# Designing a minibinder for an ArnR1-like protein

The target is an ArnR1-like winged helix-turn-helix domain-containing protein from Archaea, possibly a single domain of it.

Target sequence: MHKKDRRERFDIIYNILTILNNENVYKTILARKAKLDSRSIDKYVNLLQRTNLITVDASKGGRHILKITEKGRAFLNIYEELIRLIRC

Starting binder sequence: SKLRKIGNEFKDEIKEVYEKDGFGDDSIEEIAEFLLTFLLKLLSEVPISPKLLKENAREILEAIQNGDLDEIEKAIDKFVERVEKSQNQ

The two are predicted to dock like this:
């Protein structure tokens, strides 16, 4: 993975986790808020679910609610600490 | 083991950055990206509790802030060891 692609991936993950830290949303809403197409949102949701940084809860009507986990908040906190370190 | 391989890859990346420019400003951003990659790789392999993740990632962050290569490597090894022990319980 190239340096530019690695940075872009982490910016996207950070944005997704920040959105979910503030509200639980459907995947389609998350894609809109994060400005991601359907293929990209699926990729990142799968990664975040596999690492247990988020949960995907089934709701009535076949739609799924995305929620950040305690582990996801821990990861987000670490990322924020790294941002402060870089900007110092 | 695969966890040890992930830890060794991170240590090799950190050593290479240190030898190139001794943790200059541009290096810190690269090191941060390596840390996040390391965390995601571990989280993809095994369950890690939020407490274990937070505590051990912070130890690595503090070692990075101190600019001490030996401290960074020891913190990485310690984290990997703790994760391995959690899997053998």
């Amino acid at each position: 993975m190239h340096k530019k692609d690695r940075r872009e991936r982490f910016d996207i993950i950070y944005n997704i986790l920040t959105i979910l830290n503030n509200e639980n949303v459907y995947k389609t809403i998350l894609a809109r808020k994060a400005k991601l197409d359907s293929r990209s949102i699926d990729k990142y949701v799968n990664l975040l679910q596999r690492t247990n940084l988020i949960t995907v809860d089934a709701s009535k009507g076949g739609r799924h609610i995305l929620k950040i986990t305690e582990k996801g908040r821990a990861f987000l906190n670490i990322y924020e600490e790294l941002i402060r370190l870089i900007r110092c | 083991s695969k966890l040890r391989k992930i830890g060794n890859e991170f240590k090799d990346e950190i050593k290479e950055v240190y030898e190139k420019d001794g943790f200059g400003d541009d290096s810190i951003e690269e090191i941060a990206e390596f840390l996040l990659t390391f965390l995601l790789k571990l989280l993809s392999e095994v369950p890690i509790s939020p407490k274990l993740l937070k505590e051990n990632a912070r130890e690595i962050l503090e070692a990075i802030q101190n600019g001490d290569l030996d401290e960074i490597e020891k913190a990485i090894d310690k984290f990997v060891e703790r994760v391995e022990k959690s899997q053998n319980q």

All structures and binding effects described here are computed predictions and should not be taken as experimental results.

## F34M

F34, in the binder's second helix, only grazes target R6. The binder bearing F34M is predicted to underperform the starting design, which remains the working design. The methionine finds no lasting contact with the target, and binder I28 loses touch with target I86. The aromatic ring may help position the helix, since its own contact seems too marginal to explain the result.

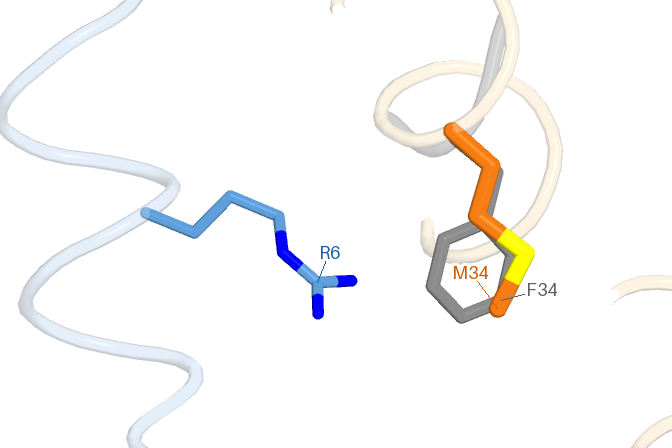
F34M beside target R6, with the old side chain in gray, the new one in orange and the target in blue. These views use one predicted model apiece and draw its polar contacts as dashes; the text counts only contacts that most of the models share.

## L35I

Binder L35, also in helix 2, rests against target L82. With L35I introduced, the predicted affinity falls, and leucine stays. The isoleucine makes no consistent target contact, and the link between binder I28 and target I86 is again lost. The two side chains are isomers, but isoleucine branches closer to the backbone, probably putting its bulk where it cannot meet L82.

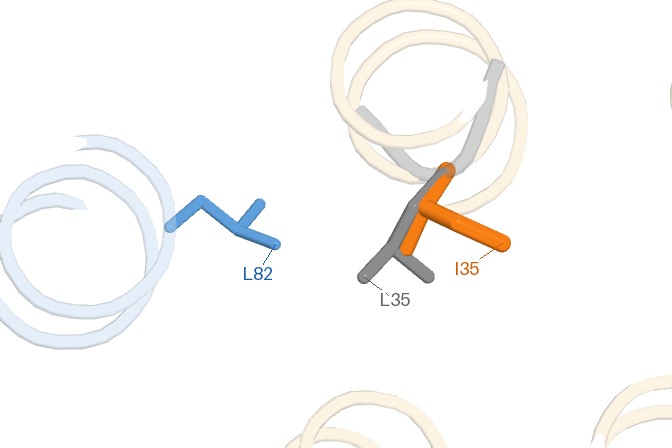
L35I shown with target L82.

## L36R

Binder L36 sits in helix 2 among target F10, F75, Y79 and L82. The L36R variant is predicted to lose a great deal of affinity and is discarded. No reliable bound arrangement emerges, so the arginine's contacts cannot be described. The likely cause is the cost of burying a charge among aromatic and aliphatic side chains.

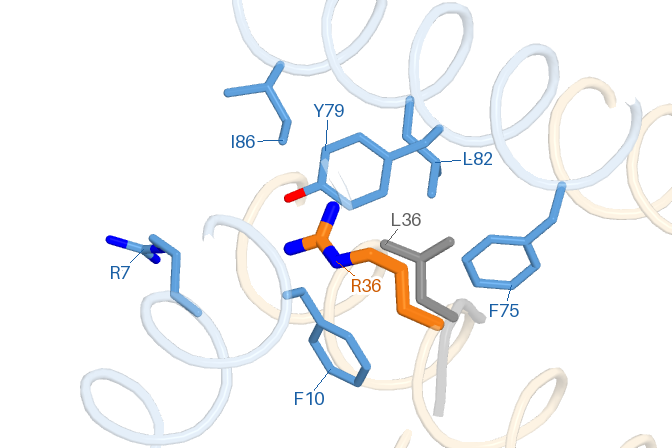
L36R with target R7, F10, F75, Y79, L82 and I86.

## E29F

Binder E29, in helix 2, lies against target R7 and I86 and forms a salt bridge with R7. The mutation E29F brings a severe impairment of predicted binding, so glutamate is retained. Here too, the position of the binder on the target becomes uncertain. Phenylalanine cannot replace the charge pairing with R7, and its rigid ring may also fit poorly.

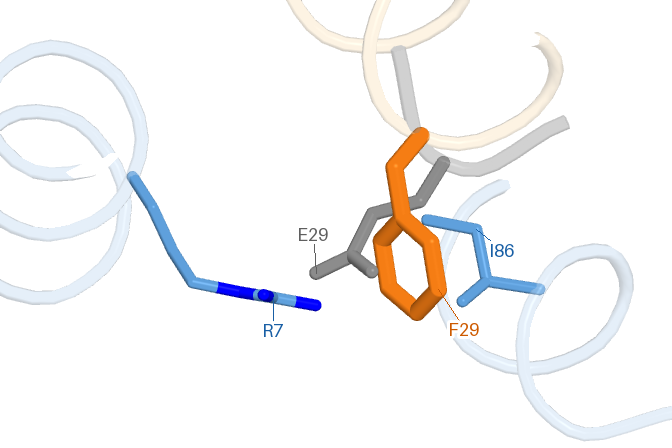
E29F alongside target R7 and I86.

## A57S

In the binder's third helix, A57 touches target I78. With A57S, the modelled hold on the target is essentially unchanged, and the working design keeps alanine. Serine maintains the contact with I78. It is apparently small enough to occupy the same space, while its hydroxyl offers nothing useful to a nonpolar neighbor.

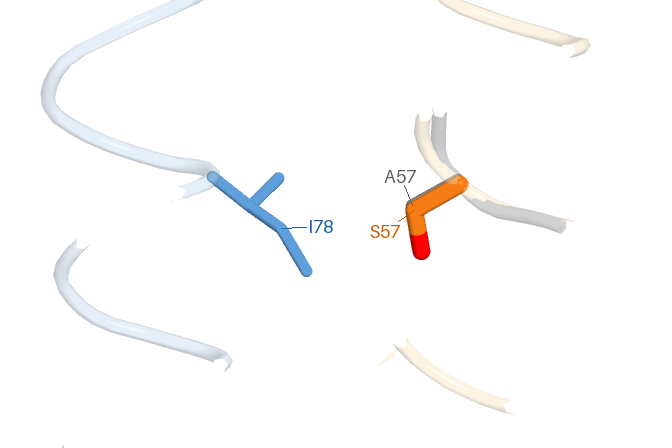
A57S next to target I78.

## A32M

Binder A32 faces target L82 and I86 from helix 2. As I read the prediction, A32M is a large loss for binding, and it is not adopted. Methionine still touches both residues, but binder I28 parts from target I86. This particular side chain may unsettle the neighboring packing, although the contacts alone do not account for so large a drop.

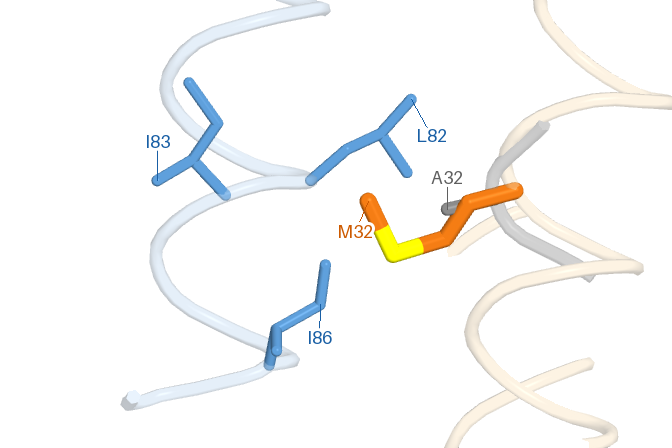
A32M with target L82, I83 and I86.

## S44E

Binder S44, in helix 2, makes only glancing contact with target T51. The binder bearing S44E is predicted to outperform the working design and takes its place. Glutamate lies against target L47 and T51 and forms a salt bridge with target R50. The gain probably comes from combining reach with charge: the longer side chain meets more surface and brings a carboxylate to a previously unpaired arginine.

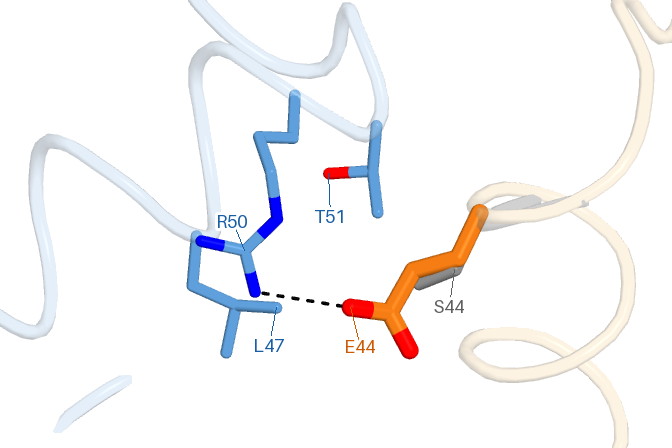
S44E with target L47, R50 and T51.

## L61I

Binder L61, in helix 3, contacts target E81 and L82. With L61I introduced, the computed affinity rises, and the working design now carries S44E+L61I. Isoleucine keeps the contact with L82 and gives up the one with E81. Drawing a nonpolar group away from a carboxylate may help, but the contacts give no firm explanation. The same substitution was unfavorable at binder position 35, so even a conservative mutation has to be judged in its own surroundings.

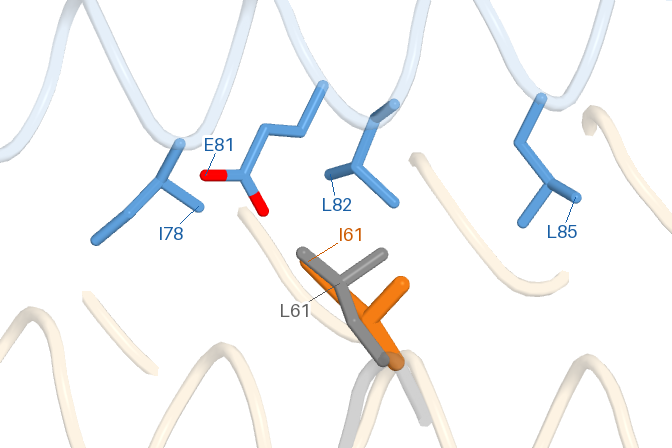
L61I with target I78, E81, L82 and L85.

## T37E

Binder T37, in helix 2, brushes target R6 and F10. The T37E variant is predicted to keep about the same affinity, so threonine remains. Glutamate settles against F10 but forms no salt bridge with R6. The firmer contact may be offset by bringing a charge close to a nonpolar ring.

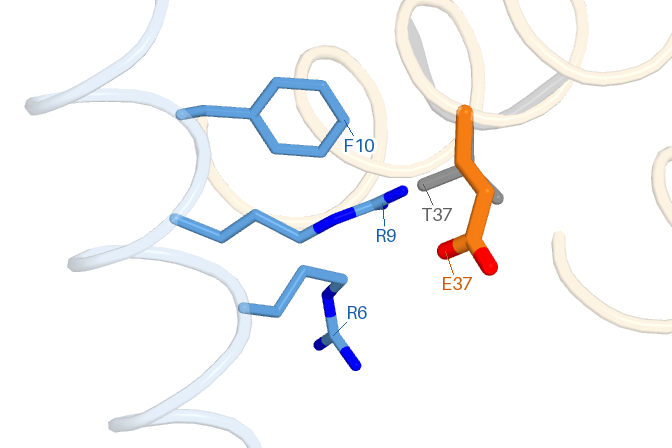
T37E near target R6, R9 and F10.

## K54V

Binder K54, in helix 3, leans on target A74. Changing it by K54V has no net effect on predicted binding, and the working design stands. Valine also touches A74, while binder E33 picks up a contact with target F10. The lysine's charge seems dispensable, perhaps because a short stretch of hydrocarbon is enough to meet an alanine.

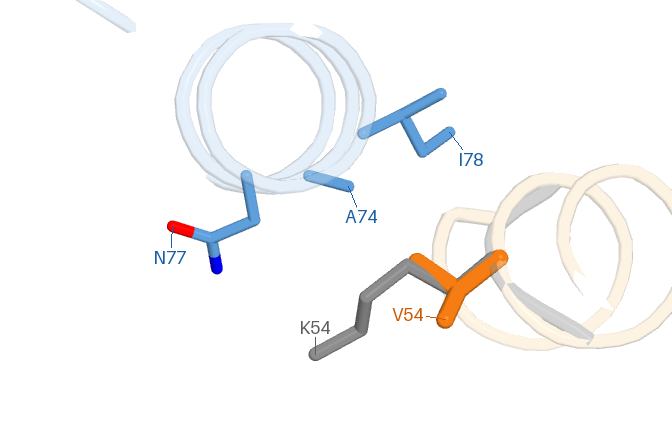
K54V with target A74, N77 and I78.

## T37D

T37D places aspartate at the binder threonine that lightly touches target R6 and F10. The predicted hold on the target is about the same, and the mutation is left out. Aspartate contacts F10 and forms a salt bridge with target R9, but binder E30 loses its salt bridge with R6. One ion pair may simply be traded for another, and neither acidic residue at position 37 gives a net modelled benefit.

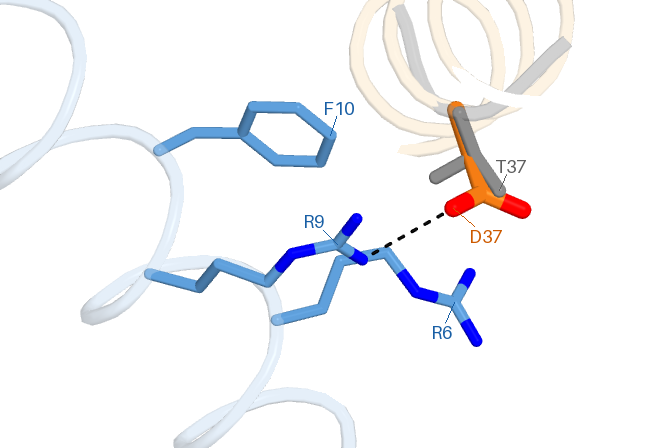
T37D beside target R6, R9 and F10.

## A32K

A32K replaces the binder alanine that faces target L82 and I86. As I read the prediction, this makes little difference to binding, and alanine stays. Lysine lies along target L82 and L85 and hydrogen-bonds to the backbone of L82. Elsewhere, binder E30 gains contact with target K3, while binder I28 and F34 lose target L85 and R6, respectively.

Size alone is therefore unlikely to explain the methionine result. Lysine may compensate for its length through the hydrogen bond, though the two mutations were made in slightly different working designs.

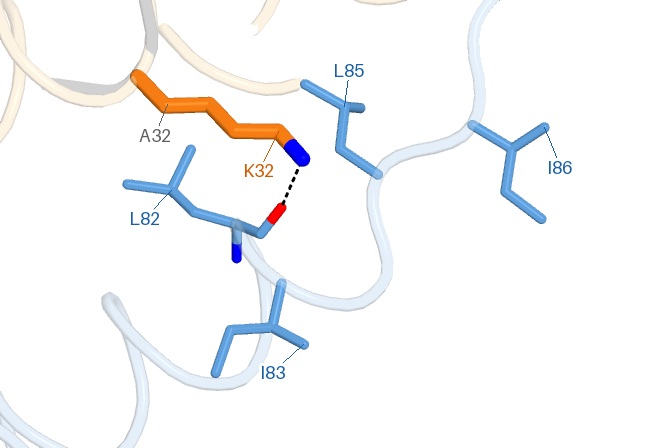
A32K with target L82, I83, L85 and I86.

## L43S

Binder L43, in helix 2, rests against target T51 and K71. The binder bearing L43S is predicted to perform like the working design, which is kept. Serine still touches T51 and hydrogen-bonds to K71, and binder L53 gains contacts with target K71 and F75. Meanwhile, the backbone of binder I48 loses its hydrogen bond to K71, and binder K54 leaves target A74. This region appears able to rearrange, with gains balancing losses.

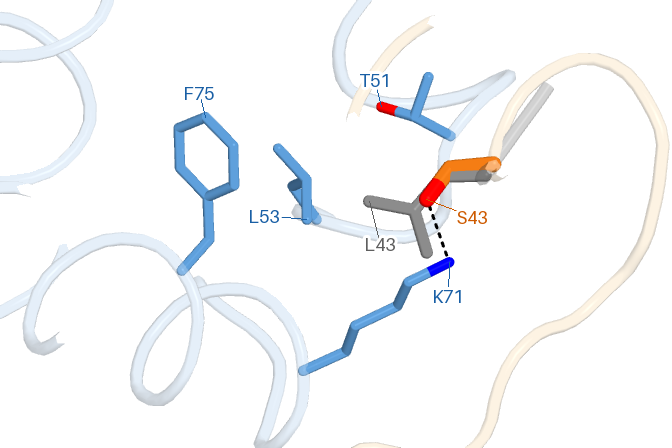
L43S with the target's T51, L53, K71 and F75.

## K54Q

K54Q puts glutamine in place of the binder lysine that touches target A74. With this mutation introduced, the predicted affinity holds steady, and lysine is retained. Glutamine preserves the A74 contact, although binder R58 no longer lies closely against target E81. Together with valine, this suggests that position 54 accepts charged, polar and nonpolar side chains.

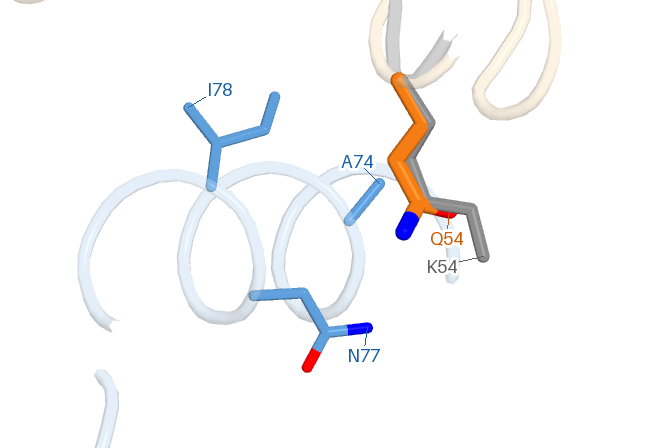
K54Q near target A74, N77 and I78.

## I48M

Binder I48, in the loop between helices 2 and 3, hydrogen-bonds to target K71 through its backbone. The I48M variant is expected to keep its affinity and is not carried forward. The hydrogen bond persists, while binder F34 loses contact with target R6. A bond made by the main chain plausibly survives any side chain that preserves the loop's shape.

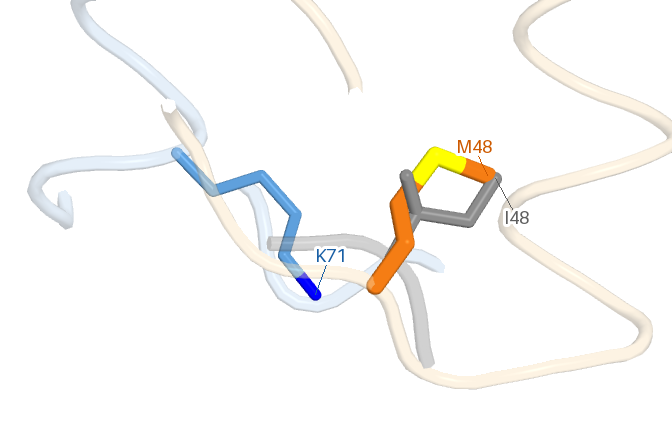
I48M shown with target K71.

## L53E

Binder L53, in helix 3, meets target I78. The mutation L53E causes a severe impairment of predicted binding, so leucine stays. Glutamate touches target A74 and I78, but binder L43 and I48 both lose their links to target K71, and binder F34 loses target R6. An unpaired carboxylate against a nonpolar surface is the likely problem. The broken I48 hydrogen bond is probably not enough on its own, since L43S also breaks it without a net predicted cost.

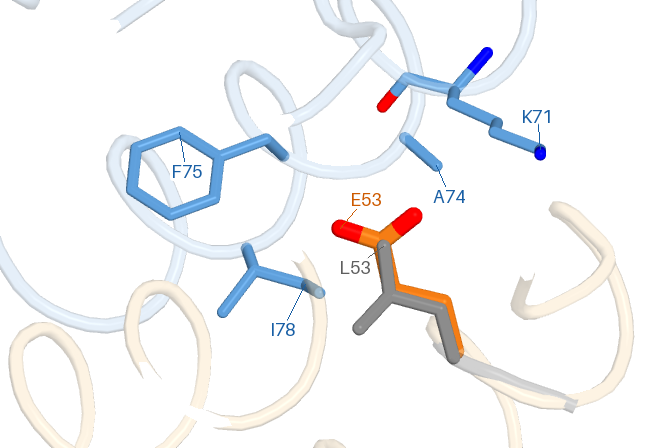
L53E with target K71, A74, F75 and I78.

## N66E

Binder N66, in helix 3, has no persistent contact with the target. With N66E, the modelled hold is unchanged, and asparagine remains. Glutamate makes no lasting contact either, so the added charge presumably has nothing to pair with on the target.

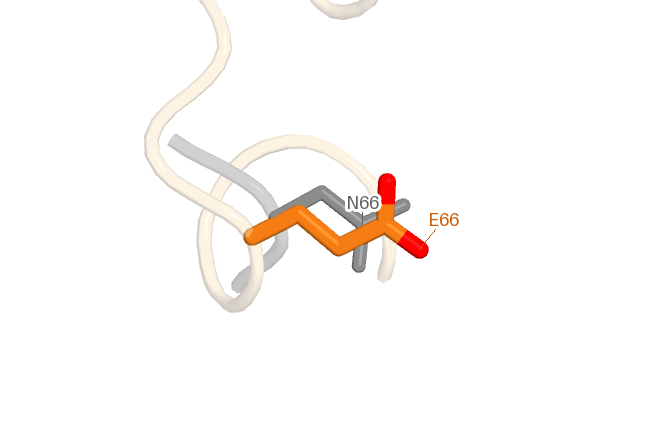
N66E, with no target residue close enough to be drawn.

## The final design

The best design is the starting binder with S44E+L61I. It is predicted to bind better than the start, and its interface is modelled with confidence.

Final binder sequence: SKLRKIGNEFKDEIKEVYEKDGFGDDSIEEIAEFLLTFLLKLLEEVPISPKLLKENAREIIEAIQNGDLDEIEKAIDKFVERVEKSQNQ

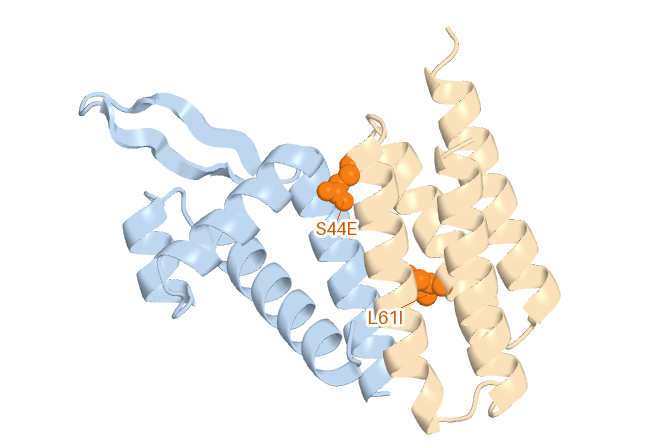
The whole final complex, with the target in pale blue, the binder in pale orange and the side chains that differ from the start as orange spheres.

## What the predictions favor

The predictions favor a nonpolar center against target F10, F75, I78, Y79 and L82. Binder L35, L36, L39, L40, L53 and A57 cover this surface, and I28 and A32 extend the interface to target L85 and I86. Shape matters: leucine is preferred at binder position 35 and isoleucine at 61, while either alanine or serine fits at 57.

Around that center, the predictions favor acidic side chains that reach the target's arginines. Binder E29 pairs with R7, E30 with R6, E33 with both, and E44 with R50. Binder R58 supplies the opposite charge to target E81. A new salt bridge is no guarantee of improvement, as aspartate at binder position 37 shows.

Binder positions 37, 43, 48, 54 and 66 tolerate the substitutions tried, without predicted gain. The changes to avoid are arginine at 36 and glutamate at 53, which put charge against the nonpolar center, along with phenylalanine in place of E29, isoleucine at 35, and methionine at 32 or 34.